# Mutating an antibody Fv against the gamma subunit of toluene-4-monooxygenase hydroxylase

The target is the gamma subunit of the hydroxylase component of toluene-4-monooxygenase from Ectopseudomonas mendocina.

Target sequence: SAFPVHAAFEKDFLVQLVVVDLNDSMDQVAEKVAYHCVNRRVAPREGVMRVRKHRSTELFPRDMTIAESGLNPTEVIDVVFEE

The site spans helical residues from Asp27 to Tyr35, loop residues from Val38 to Val48, strand residues including Met49 and Phe81, and further loops bearing Arg62, Asp63, Glu82 and Glu83.

Starting Fv: VH: EVQLVESGGGLVQPGGSLRLSCAASGFTFSSYSMNWVRQAPGKGLEWVGEIKFKSKKYTTHYAESVKGRFTISRDDSKNSLYLQMNSLKTEDTAVYYCARPKYIAYYASGGSGGLDPWGQGTTVTVSS VL: DIVMTQTPLSLSVTPGQPASISCKSSQSLEDSYGNSKLNWVLQKPGQSPQRLIYEVSYRASGVPDRFSGSGSGTDFTLKISRVEAEDVGVYYCMQSLQYPTFGQGTKLEIK

A model of the two together, with the target as the first chain:
């Protein structure tokens, strides 16, 4: 099931609307978001991507699905590097 | 700094068993797949196997030459990777390295940026 | 398994001269994003392997710019523009598209 989110990728200057799926894990969400940003406005970098609700101090578990997350359609998420 | 340190190598007779350990530090171990690679004396590098991380269900994969004899496991609470080697053969004589993948931004799992770092290795000698 | 074939297996080079190592894979190393998963690894005498180049042409941290990689599909090349004494060792190509497999290695010596 299609599930739109507004995604802020680390070091990107744009927040983009990205369509993900209710059954996507947070790892899959991060990959879909990165596809729209990396080699476009940001350079590839090494590291583990994590997803959080916008400006939250808590990262979603990597295997959590969108359906399990409690997110609403069109909410803002961050994709950040664990470092 | 990211470090991997192998231990547990030694001399063992054919048919014997040995357990290698790899201690990890300086990174979030639980987020990475981990690999074992070996090098027989005077020979090239040979991949031995891998173990994935929790969100990939800790699945393991092995080179054909070691399937059924070697078992890879990990303990994320101890930042440790293990290689249990059973039914050892003289052909298993090698330096054994643990190695971590480097992930590139649009991949959530390993294997995309090669292996970095490598440990210093631990020597296994299988001899009568 | 993806078979990796290196040529030459041994290379003797006068210091300051260029060196070139070829690596061929038994199938394309291109992933679904169009990136080729070809890596180069250097093992200096008495040392552990170290990552040299990833995704064909990106140098690992600390690797001098005299090292360059190129290629696509199944044919890849590592070049050293001016060989120095510290470059001696064995060079392996390695694919990371699937479970890693390595070429046979190319031993670089100074003559």
């Amino acid at each position: 099931s299609a599930f739109p989110v507004h995604a802020a990728f680390e070091k990107d200057f744009l927040v983009q609307l990205v369509v993900v799926d209710l059954n996507d894990s947070m790892d899959q969400v991060a990959e879909k978001v990165a596809y729209h940003c990396v080699n476009r406005r940001v350079a590839p970098r090494e590291g583990v991507m994590r997803v959080r609700k916008h400006r939250s101090t808590e990262l979603f578990p990597r295997d959590m699905t969108i359906a399990e997350s409690g997110l609403n359609p069109t909410e803002v998420i961050d994709v950040v590097f664990e470092e | 700094e990211v470090q991997l340190v192998e231990s547990g190598g030694g001399l063992v007779q054919p048919g014997g068993s040995l357990r290698l350990s790899c201690a990890a530090s300086g990174f979030t171990f639980s987020s990475y797949s981990m690999n074992w690679v070996r090098q027989a004396p005077g020979k090239g590098l040979e991949w031995v196997g891998e173990i994935k991380f929790k969100s990939k269900k800790y699945t393991t994969h092995y080179a054909e030459s070691v399937k059924g004899r070697f078992t890879i496991s990990r303990d994320d609470s101890k930042n440790s990777l293990y290689l249990q080697m059973n039914s050892l053969k003289t052909e298993d004589t090698a330096v054994y390295y643990c190695a971590r993948p480097k992930y590139i931004a649009y991949y959530a799992s390993g294997g995309s940026g090669g292996l970095d770092p490598w440990g210093q290795g631990t020597t296994v000698t299988v001899s009568s | 398994d993806i078979v990796m074939t290196q040529t030459p297996l041994s290379l003797s080079v006068t210091p300051g001269q260029p060196a070139s190592i070829s690596c061929k894979s038994s199938q394309s190393l291109e992933d679904s994003y169009g990136n080729s998963k070809l890596n180069w690894v250097l093992q200096k005498p008495g040392q552990s392997p170290q990552r040299l180049i990833y995704e064909v042409s990106y140098r690992a941290s600390g690797v001098p710019d005299r090292f360059s990689g190129s290629g696509s599909g199944t044919d890849f090349t590592l070049k050293i523009s001016r060989v120095e004494a510290e470059d001696v060792g064995v060079y392996y190509c390695m694919q990371s598209l699937q479970y890693p497999t390595f070429g046979q290695g190319t031993k670089l010596e100074i003559k």

Binder residues are marked HC (heavy chain) or LC (light chain), and unmarked residues belong to the target. Numbering runs sequentially along each chain. Every structure and binding effect described here is computed, not measured. Each mutant is compared with the parent sequence, the best design so far, from which it is made.

## Mutant 1

The mutations are HC S55E, Y103I and A105W. HC Ser55 hydrogen-bonds to Asp27, while HC Tyr103 and HC Ala105 pair their backbones with those of Gly47 and Arg45, respectively.

Predicted binding is essentially unchanged, and the parent sequence stays. The mutant's placement is uncertain, so there is no telling whether the bulky tryptophan fits.

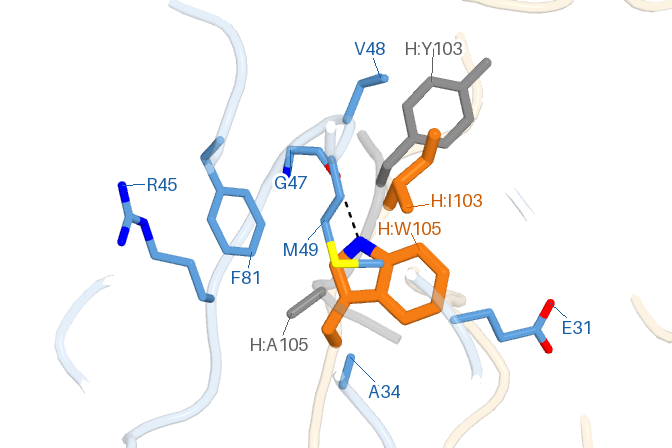
HC A105W and Y103I near Arg45, Gly47 and Phe81, with old side chains gray, new ones orange and target residues blue. These views use one predicted model apiece and draw its polar contacts as dashes; the discussion ignores those that don't recur across predictions.

## Mutant 2

HC Y103R and A105D join LC Y33W. The original residues rest against Val48, Phe81 and Tyr35, respectively.

Predicted affinity falls, and no reliable binding geometry emerges. Placing a charged aspartate beside the nonpolar Phe81 may be costly, though the other mutations could contribute.

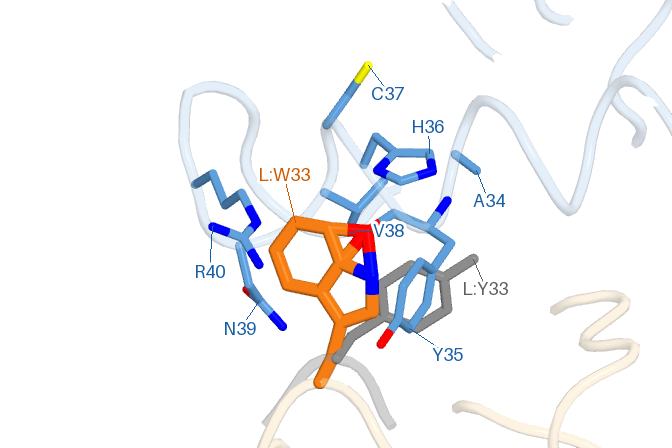
LC Y33W near Tyr35, Val38 and Asn39, with the parent overlaid on the mutant's pose.

## Mutant 3

This mutant combines HC S55Q, A105E and Y107H with LC Y33N. HC Ser55 meets Asp27, Arg62 and Asp63, HC Ala105 touches Phe81, HC Tyr107 grazes Glu31 and Met49, and LC Tyr33 lies against Tyr35.

It is predicted to bind worse. Its contacts are unresolved, but a second setback with an acid at HC 105 suggests that the Phe81 surface disfavors a carboxylate.

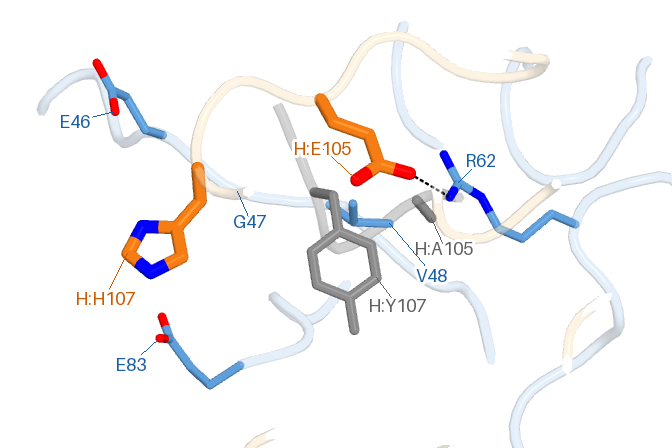
HC A105E and Y107H with Glu46, Val48 and Arg62, the parent superimposed on the new pose.

## Mutant 4

HC K102R, A108G and G110I all lie in CDR-H3. HC Lys102 forms a salt bridge with Glu46, HC Ala108 contacts Asp27 and Arg62, and HC Gly110 has no stable partner.

Predicted binding is reduced. The modelled complex is too uncertain to explain why.

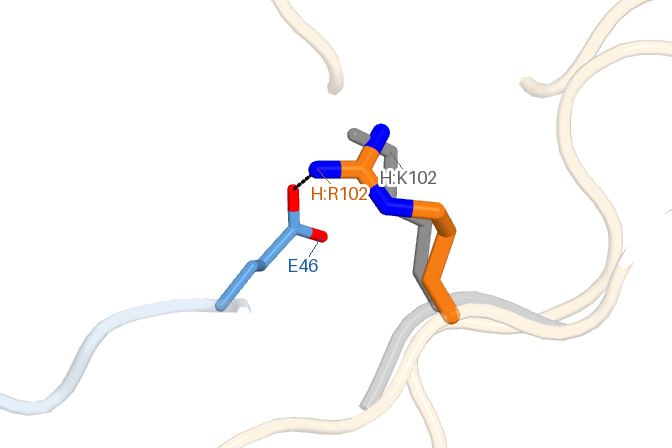
HC K102R beside Glu46.

## Mutant 5

Here the mutations are HC F53Y, K102R and Y107P. HC Phe53 leans on Arg62, HC Lys102 pairs with Glu46, and HC Tyr107 only brushes Glu31 and Met49.

Predicted affinity rises slightly, making this the parent sequence. HC Tyr53 keeps the packing and adds a hydrogen bond to Arg62, a plausible benefit of its hydroxyl. HC Arg102 preserves the salt bridge, HC Pro107 makes no lasting contact, and LC Tyr54 loses its hydrogen bond to Glu46. The gain cannot be assigned to one mutation.

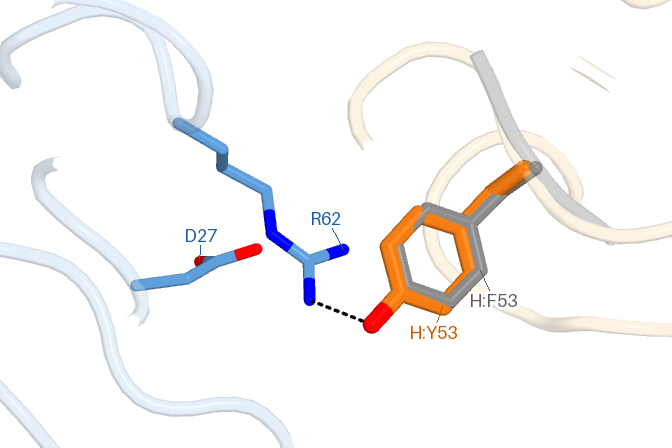
HC F53Y with Asp27 and Arg62.

## Mutant 6

HC Y32K, S55Y and A108H accompany LC Y54N. HC Tyr32 touches Val48 and hydrogen-bonds to Glu83, HC Ser55 sits against Arg62 and Asp63, HC Ala108 now meets Glu31, and LC Tyr54 skims Glu46.

The mutant is predicted to bind far worse and has no well-defined placement. Removing aromatic rings while enlarging small residues may spoil the overall fit.

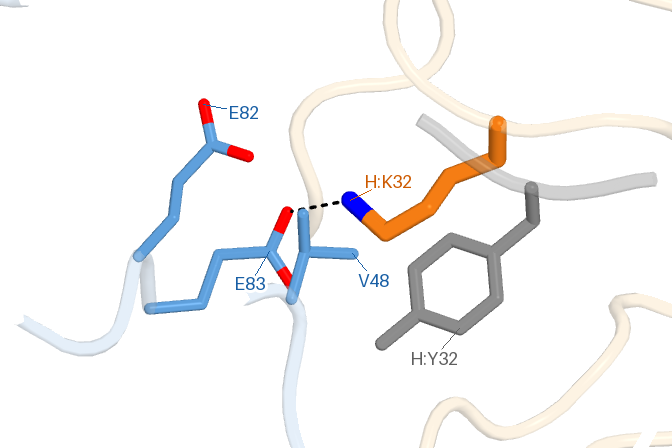
HC Y32K near Val48, Glu82 and Glu83.

## Mutant 7

HC T28K alters CDR-H1, while HC Y53Q and S55Y alter CDR-H2. HC Thr28 contacts Glu82 and Glu83, and the other two residues lie against Arg62.

Predicted affinity holds roughly level, so the parent sequence is kept. HC Lys28 gains a salt bridge to Glu82, and HC Tyr55 hydrogen-bonds to Asp27 and Arg62. However, HC Gln53 scarcely reaches Arg62, and HC Ser31 and HC Tyr32 lose hydrogen bonds to Arg62 and Glu83, respectively. Gains and losses seem to cancel.

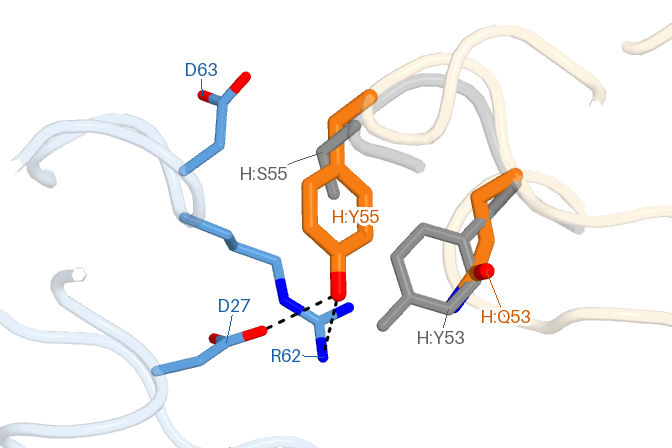
HC S55Y and Y53Q around Asp27, Arg62 and Asp63, with the parent overlaid on the new pose.

## Mutant 8

HC T28H, Y103R and A105M come together. HC Thr28 engages Glu82 and Glu83, HC Tyr103 covers Val48, and HC Ala105 nestles against Met49 and Phe81.

Predicted binding is sharply reduced, with no dependable structure to inspect. One possibility is that the long, flexible replacements together disturb CDR-H3's backbone pairing with Arg45 and Gly47.

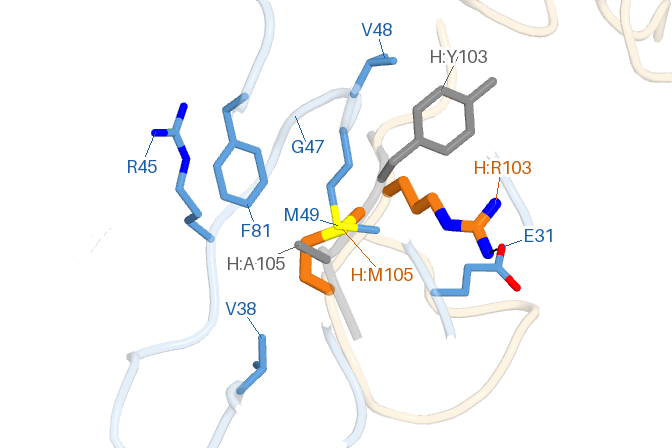
HC A105M and Y103R near Arg45, Gly47, Met49 and Phe81.

## Mutant 9

This mutant carries HC Y53F, S55V and I104P, plus LC S57E. HC Tyr53 and HC Ser55 contact Arg62, HC Ile104 lightly touches Pro44 through Glu46, and LC Ser57 has no regular partner.

Predicted affinity falls steeply, and the binding mode is unclear. Proline lacks an amide hydrogen and restricts the backbone, so it may distort the paired segment on either side of HC 104. Losing the HC Tyr53 hydroxyl could add to the cost.

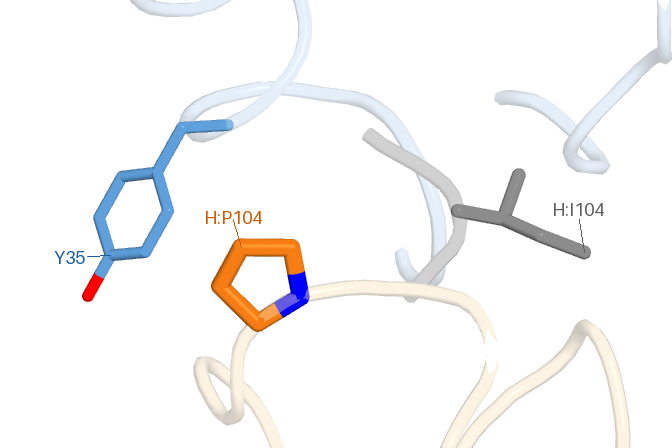
HC I104P with Tyr35, the parent superimposed on the mutant's pose.

## Mutant 10

The mutations are HC Y32D, Y53F, Y103G and S109R. HC Tyr32 and HC Tyr103 both touch Val48, HC Tyr53 hydrogen-bonds to Arg62, and HC Ser109 makes no consistent contact.

This combination is predicted to bind worse. Its geometry is uncertain, but HC Asp32 might repel Glu83, and HC Gly103 might loosen the backbone that pairs with Gly47.

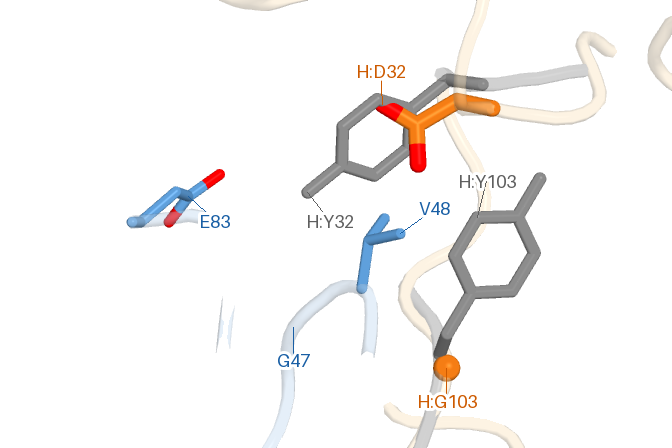
HC Y103G and Y32D with Gly47, Val48 and Glu83.

## Mutant 11

CDR-H3 receives HC I104R, Y106S and A108Y. HC Ile104 grazes Pro44 through Glu46, HC Tyr106 rests on Val38 and Pro44, and HC Ala108 touches Glu31.

Predicted binding is about the same, and nothing carries forward. HC Arg104 lies against Glu46, HC Ser106 hydrogen-bonds to the Ala34 backbone, and HC Tyr108 spans Glu31 and Met49. Lost hydrogen bonds from HC Thr28 and HC Tyr32 to Glu83 may offset these additions.

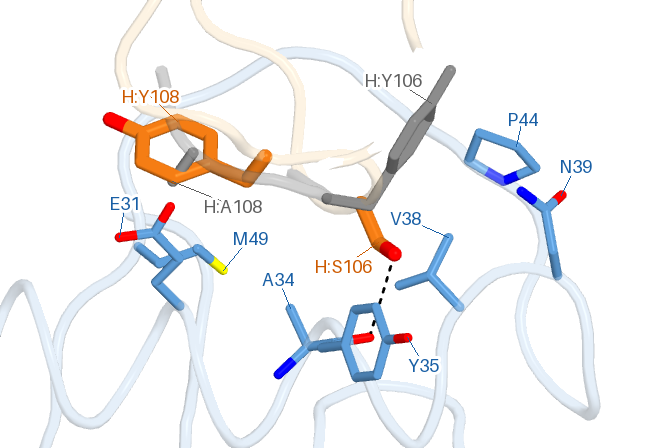
HC Y106S and A108Y among Glu31, Ala34, Val38 and Met49.

## Mutant 12

HC Y32H is combined with HC A105V and A108G. HC Tyr32 contacts Val48 and Glu83, HC Ala105 faces Met49 and Phe81, and HC Ala108 meets Glu31.

Predicted binding is improved, and this becomes the parent sequence. HC His32 keeps the hydrogen bond to Glu83. HC Val105 retains the backbone bond to Arg45 and may fill the nonpolar space by Met49 and Phe81 more fully. HC Gly108 makes only glancing contact, but the loop appears to resettle: HC Pro107 reaches Val38 and Asn39, and HC Tyr103 trades Val48 packing for a hydrogen bond to Glu31. HC Tyr106 leaves Val38, and LC Tyr33 leaves Tyr35. The individual contributions cannot be separated.

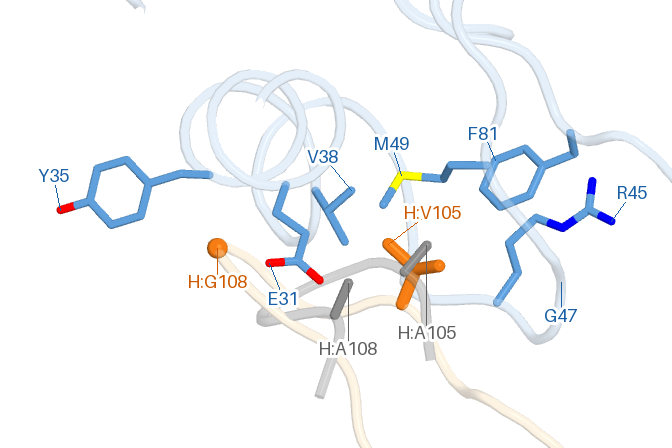
HC A105V and A108G with Glu31, Arg45, Met49 and Phe81.

## Mutant 13

HC F27H, Y53D, Y103Q and Y106V each replace an aromatic residue. HC Phe27 brushes Glu83, HC Tyr53 bonds to Arg62, HC Tyr103 bonds to Glu31 and Gly47, and HC Tyr106 covers Pro44.

A large fall in predicted affinity follows, without a trustworthy pose. Lost ring packing may contribute, and offering Arg62 an aspartate does not rescue the combination.

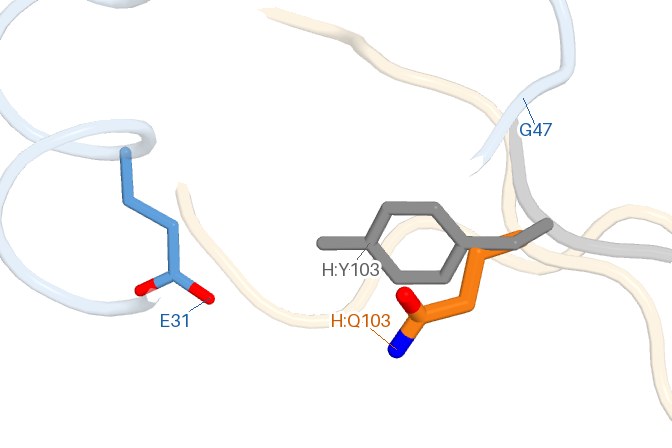
HC Y103Q beside Glu31 and Gly47.

## Mutant 14

HC F27R, T28R, Y103K and G108K all add positive charge. HC Phe27 and HC Thr28 sit by Glu83, while HC Tyr103 hydrogen-bonds to Glu31 and HC Gly108 skims it.

The mutant is predicted to bind much worse despite these acidic neighbors. Its contacts cannot be established, but opposite charge alone seems insufficient, perhaps because the long side chains cannot all be accommodated.

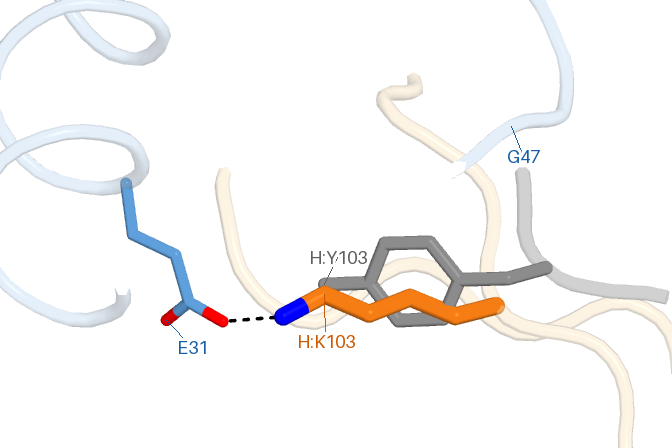
HC Y103K beside Glu31 and Gly47.

## Mutant 15

This set comprises HC H32Y, R102F, P107G and G108S. HC His32 bonds to Glu83, HC Arg102 pairs with Glu46, HC Pro107 rests on Tyr35, Val38 and Asn39, and HC Gly108 grazes the helix.

Predicted binding is reduced. HC Phe102 still touches Glu46 but cannot form a salt bridge, although HC Arg100 picks one up. HC Tyr32 contacts Val48 instead of Glu83, HC Gly107 exchanges packing for a backbone bond to Tyr35, and HC Ser108 remains peripheral. The new contacts apparently fail to repay those lost.

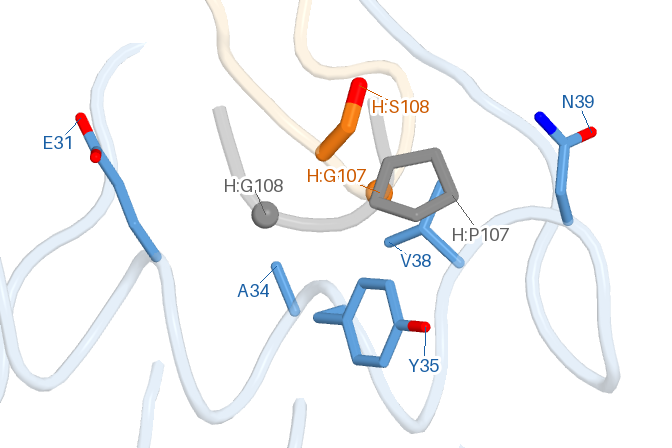
HC P107G and G108S near Glu31, Tyr35, Val38 and Asn39.

## Mutant 16

HC Y103E, S109Y and G110V join LC N35Y. HC Tyr103 bonds to Glu31 and Gly47, HC Ser109 just reaches Glu31, and neither HC Gly110 nor LC Asn35 has a steady partner.

Predicted affinity rises, giving a new parent sequence. HC Glu103 gives up the Glu31 bond but keeps the Gly47 backbone pairing, which therefore needs no aromatic ring. HC Val110 settles against Glu31, HC Tyr109 makes no persistent contact, and LC Tyr35 brushes Asn39. HC Thr28 also gains hydrogen bonds to the Glu83 backbone. These bonds and the valine's packing may help, though neither is isolated.

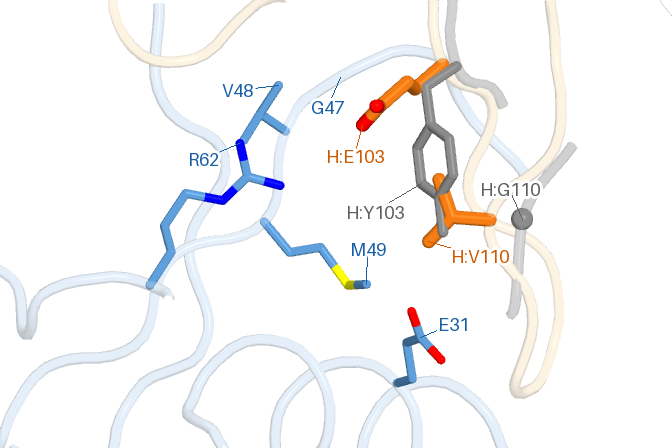
HC Y103E and G110V with Glu31, Gly47, Val48 and Arg62.

## Mutant 17

HC P101E and P107Q accompany LC Y58K. HC Pro107 lies against Tyr35, Val38 and Asn39, whereas HC Pro101 and LC Tyr58 have no stable target contacts.

Predicted binding is greatly improved, and the mutations are kept. HC Gln107 lies along Tyr35 and Val38 and hydrogen-bonds to the Tyr35 backbone, plausibly because glutamine offers donors that proline lacks. HC Ser31 gains Val48 packing and HC Ser55 regains its Asp27 bond, while HC Thr28 shifts its bonding away from the Glu83 backbone. HC Glu101 and LC Lys58 do not steadily engage the target, but could act through loop shape or electrostatics.

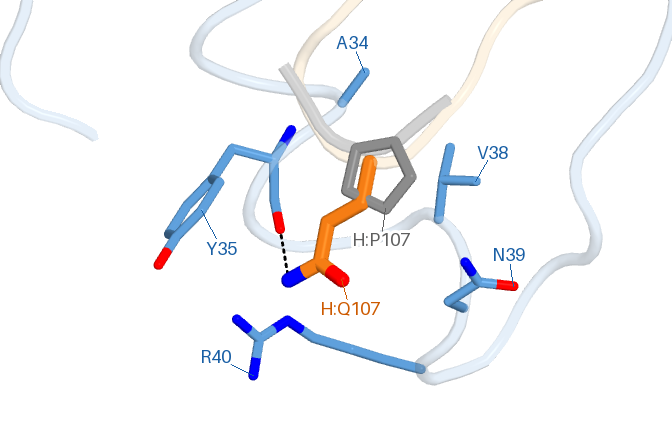
HC P107Q near Tyr35, Val38 and Asn39.

## The final design and what the target favors

Mutant 17 is the best design and is predicted to bind far better than the start. It carries HC Y32H, F53Y, P101E, K102R, Y103E, A105V, Y107Q, A108G, S109Y and G110V, with LC N35Y and Y58K.

Final sequence: VH: EVQLVESGGGLVQPGGSLRLSCAASGFTFSSHSMNWVRQAPGKGLEWVGEIKYKSKKYTTHYAESVKGRFTISRDDSKNSLYLQMNSLKTEDTAVYYCAREREIVYQGYVGSGGLDPWGQGTTVTVSS VL: DIVMTQTPLSLSVTPGQPASISCKSSQSLEDSYGYSKLNWVLQKPGQSPQRLIYEVSKRASGVPDRFSGSGSGTDFTLKISRVEAEDVGVYYCMQSLQYPTFGQGTKLEIK

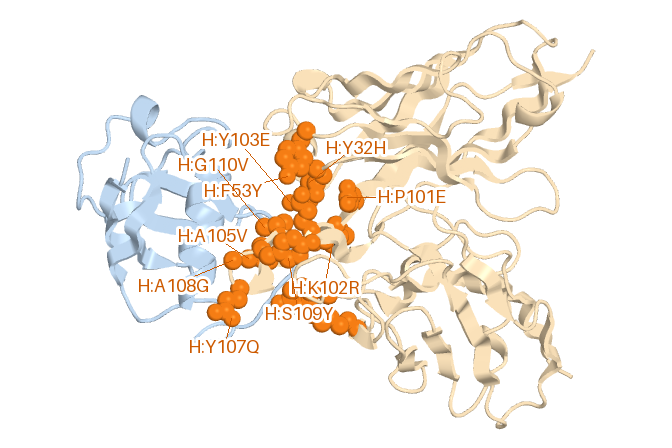
The final complex, with the target pale blue, the binder pale orange and side chains that differ from the start as orange spheres.

The predictions favor a CDR-H3 whose backbone pairs with Gly47 and Arg45 through HC 103 and HC 105. Around that anchor they favor a compact nonpolar side chain at HC 105 against Met49 and Phe81, glutamine at HC 107 reaching the Tyr35 backbone, and valine at HC 110 against Glu31. Glu46 is best met by positive charge, supplied by HC Arg102 and LC Arg51. At the edges, hydroxyl-bearing residues suit the charged surface: HC Tyr53 at Arg62, HC Ser55 at Asp27, and HC Thr28 and HC Ser31 around Glu82 and Glu83.

The predictions argue against acids or methionine at HC 105, basic residues at HC 103, proline at HC 104, removing the charge at HC 102, and adding positive charge wholesale. Because every mutant carries several mutations, each preference is an inference from combinations.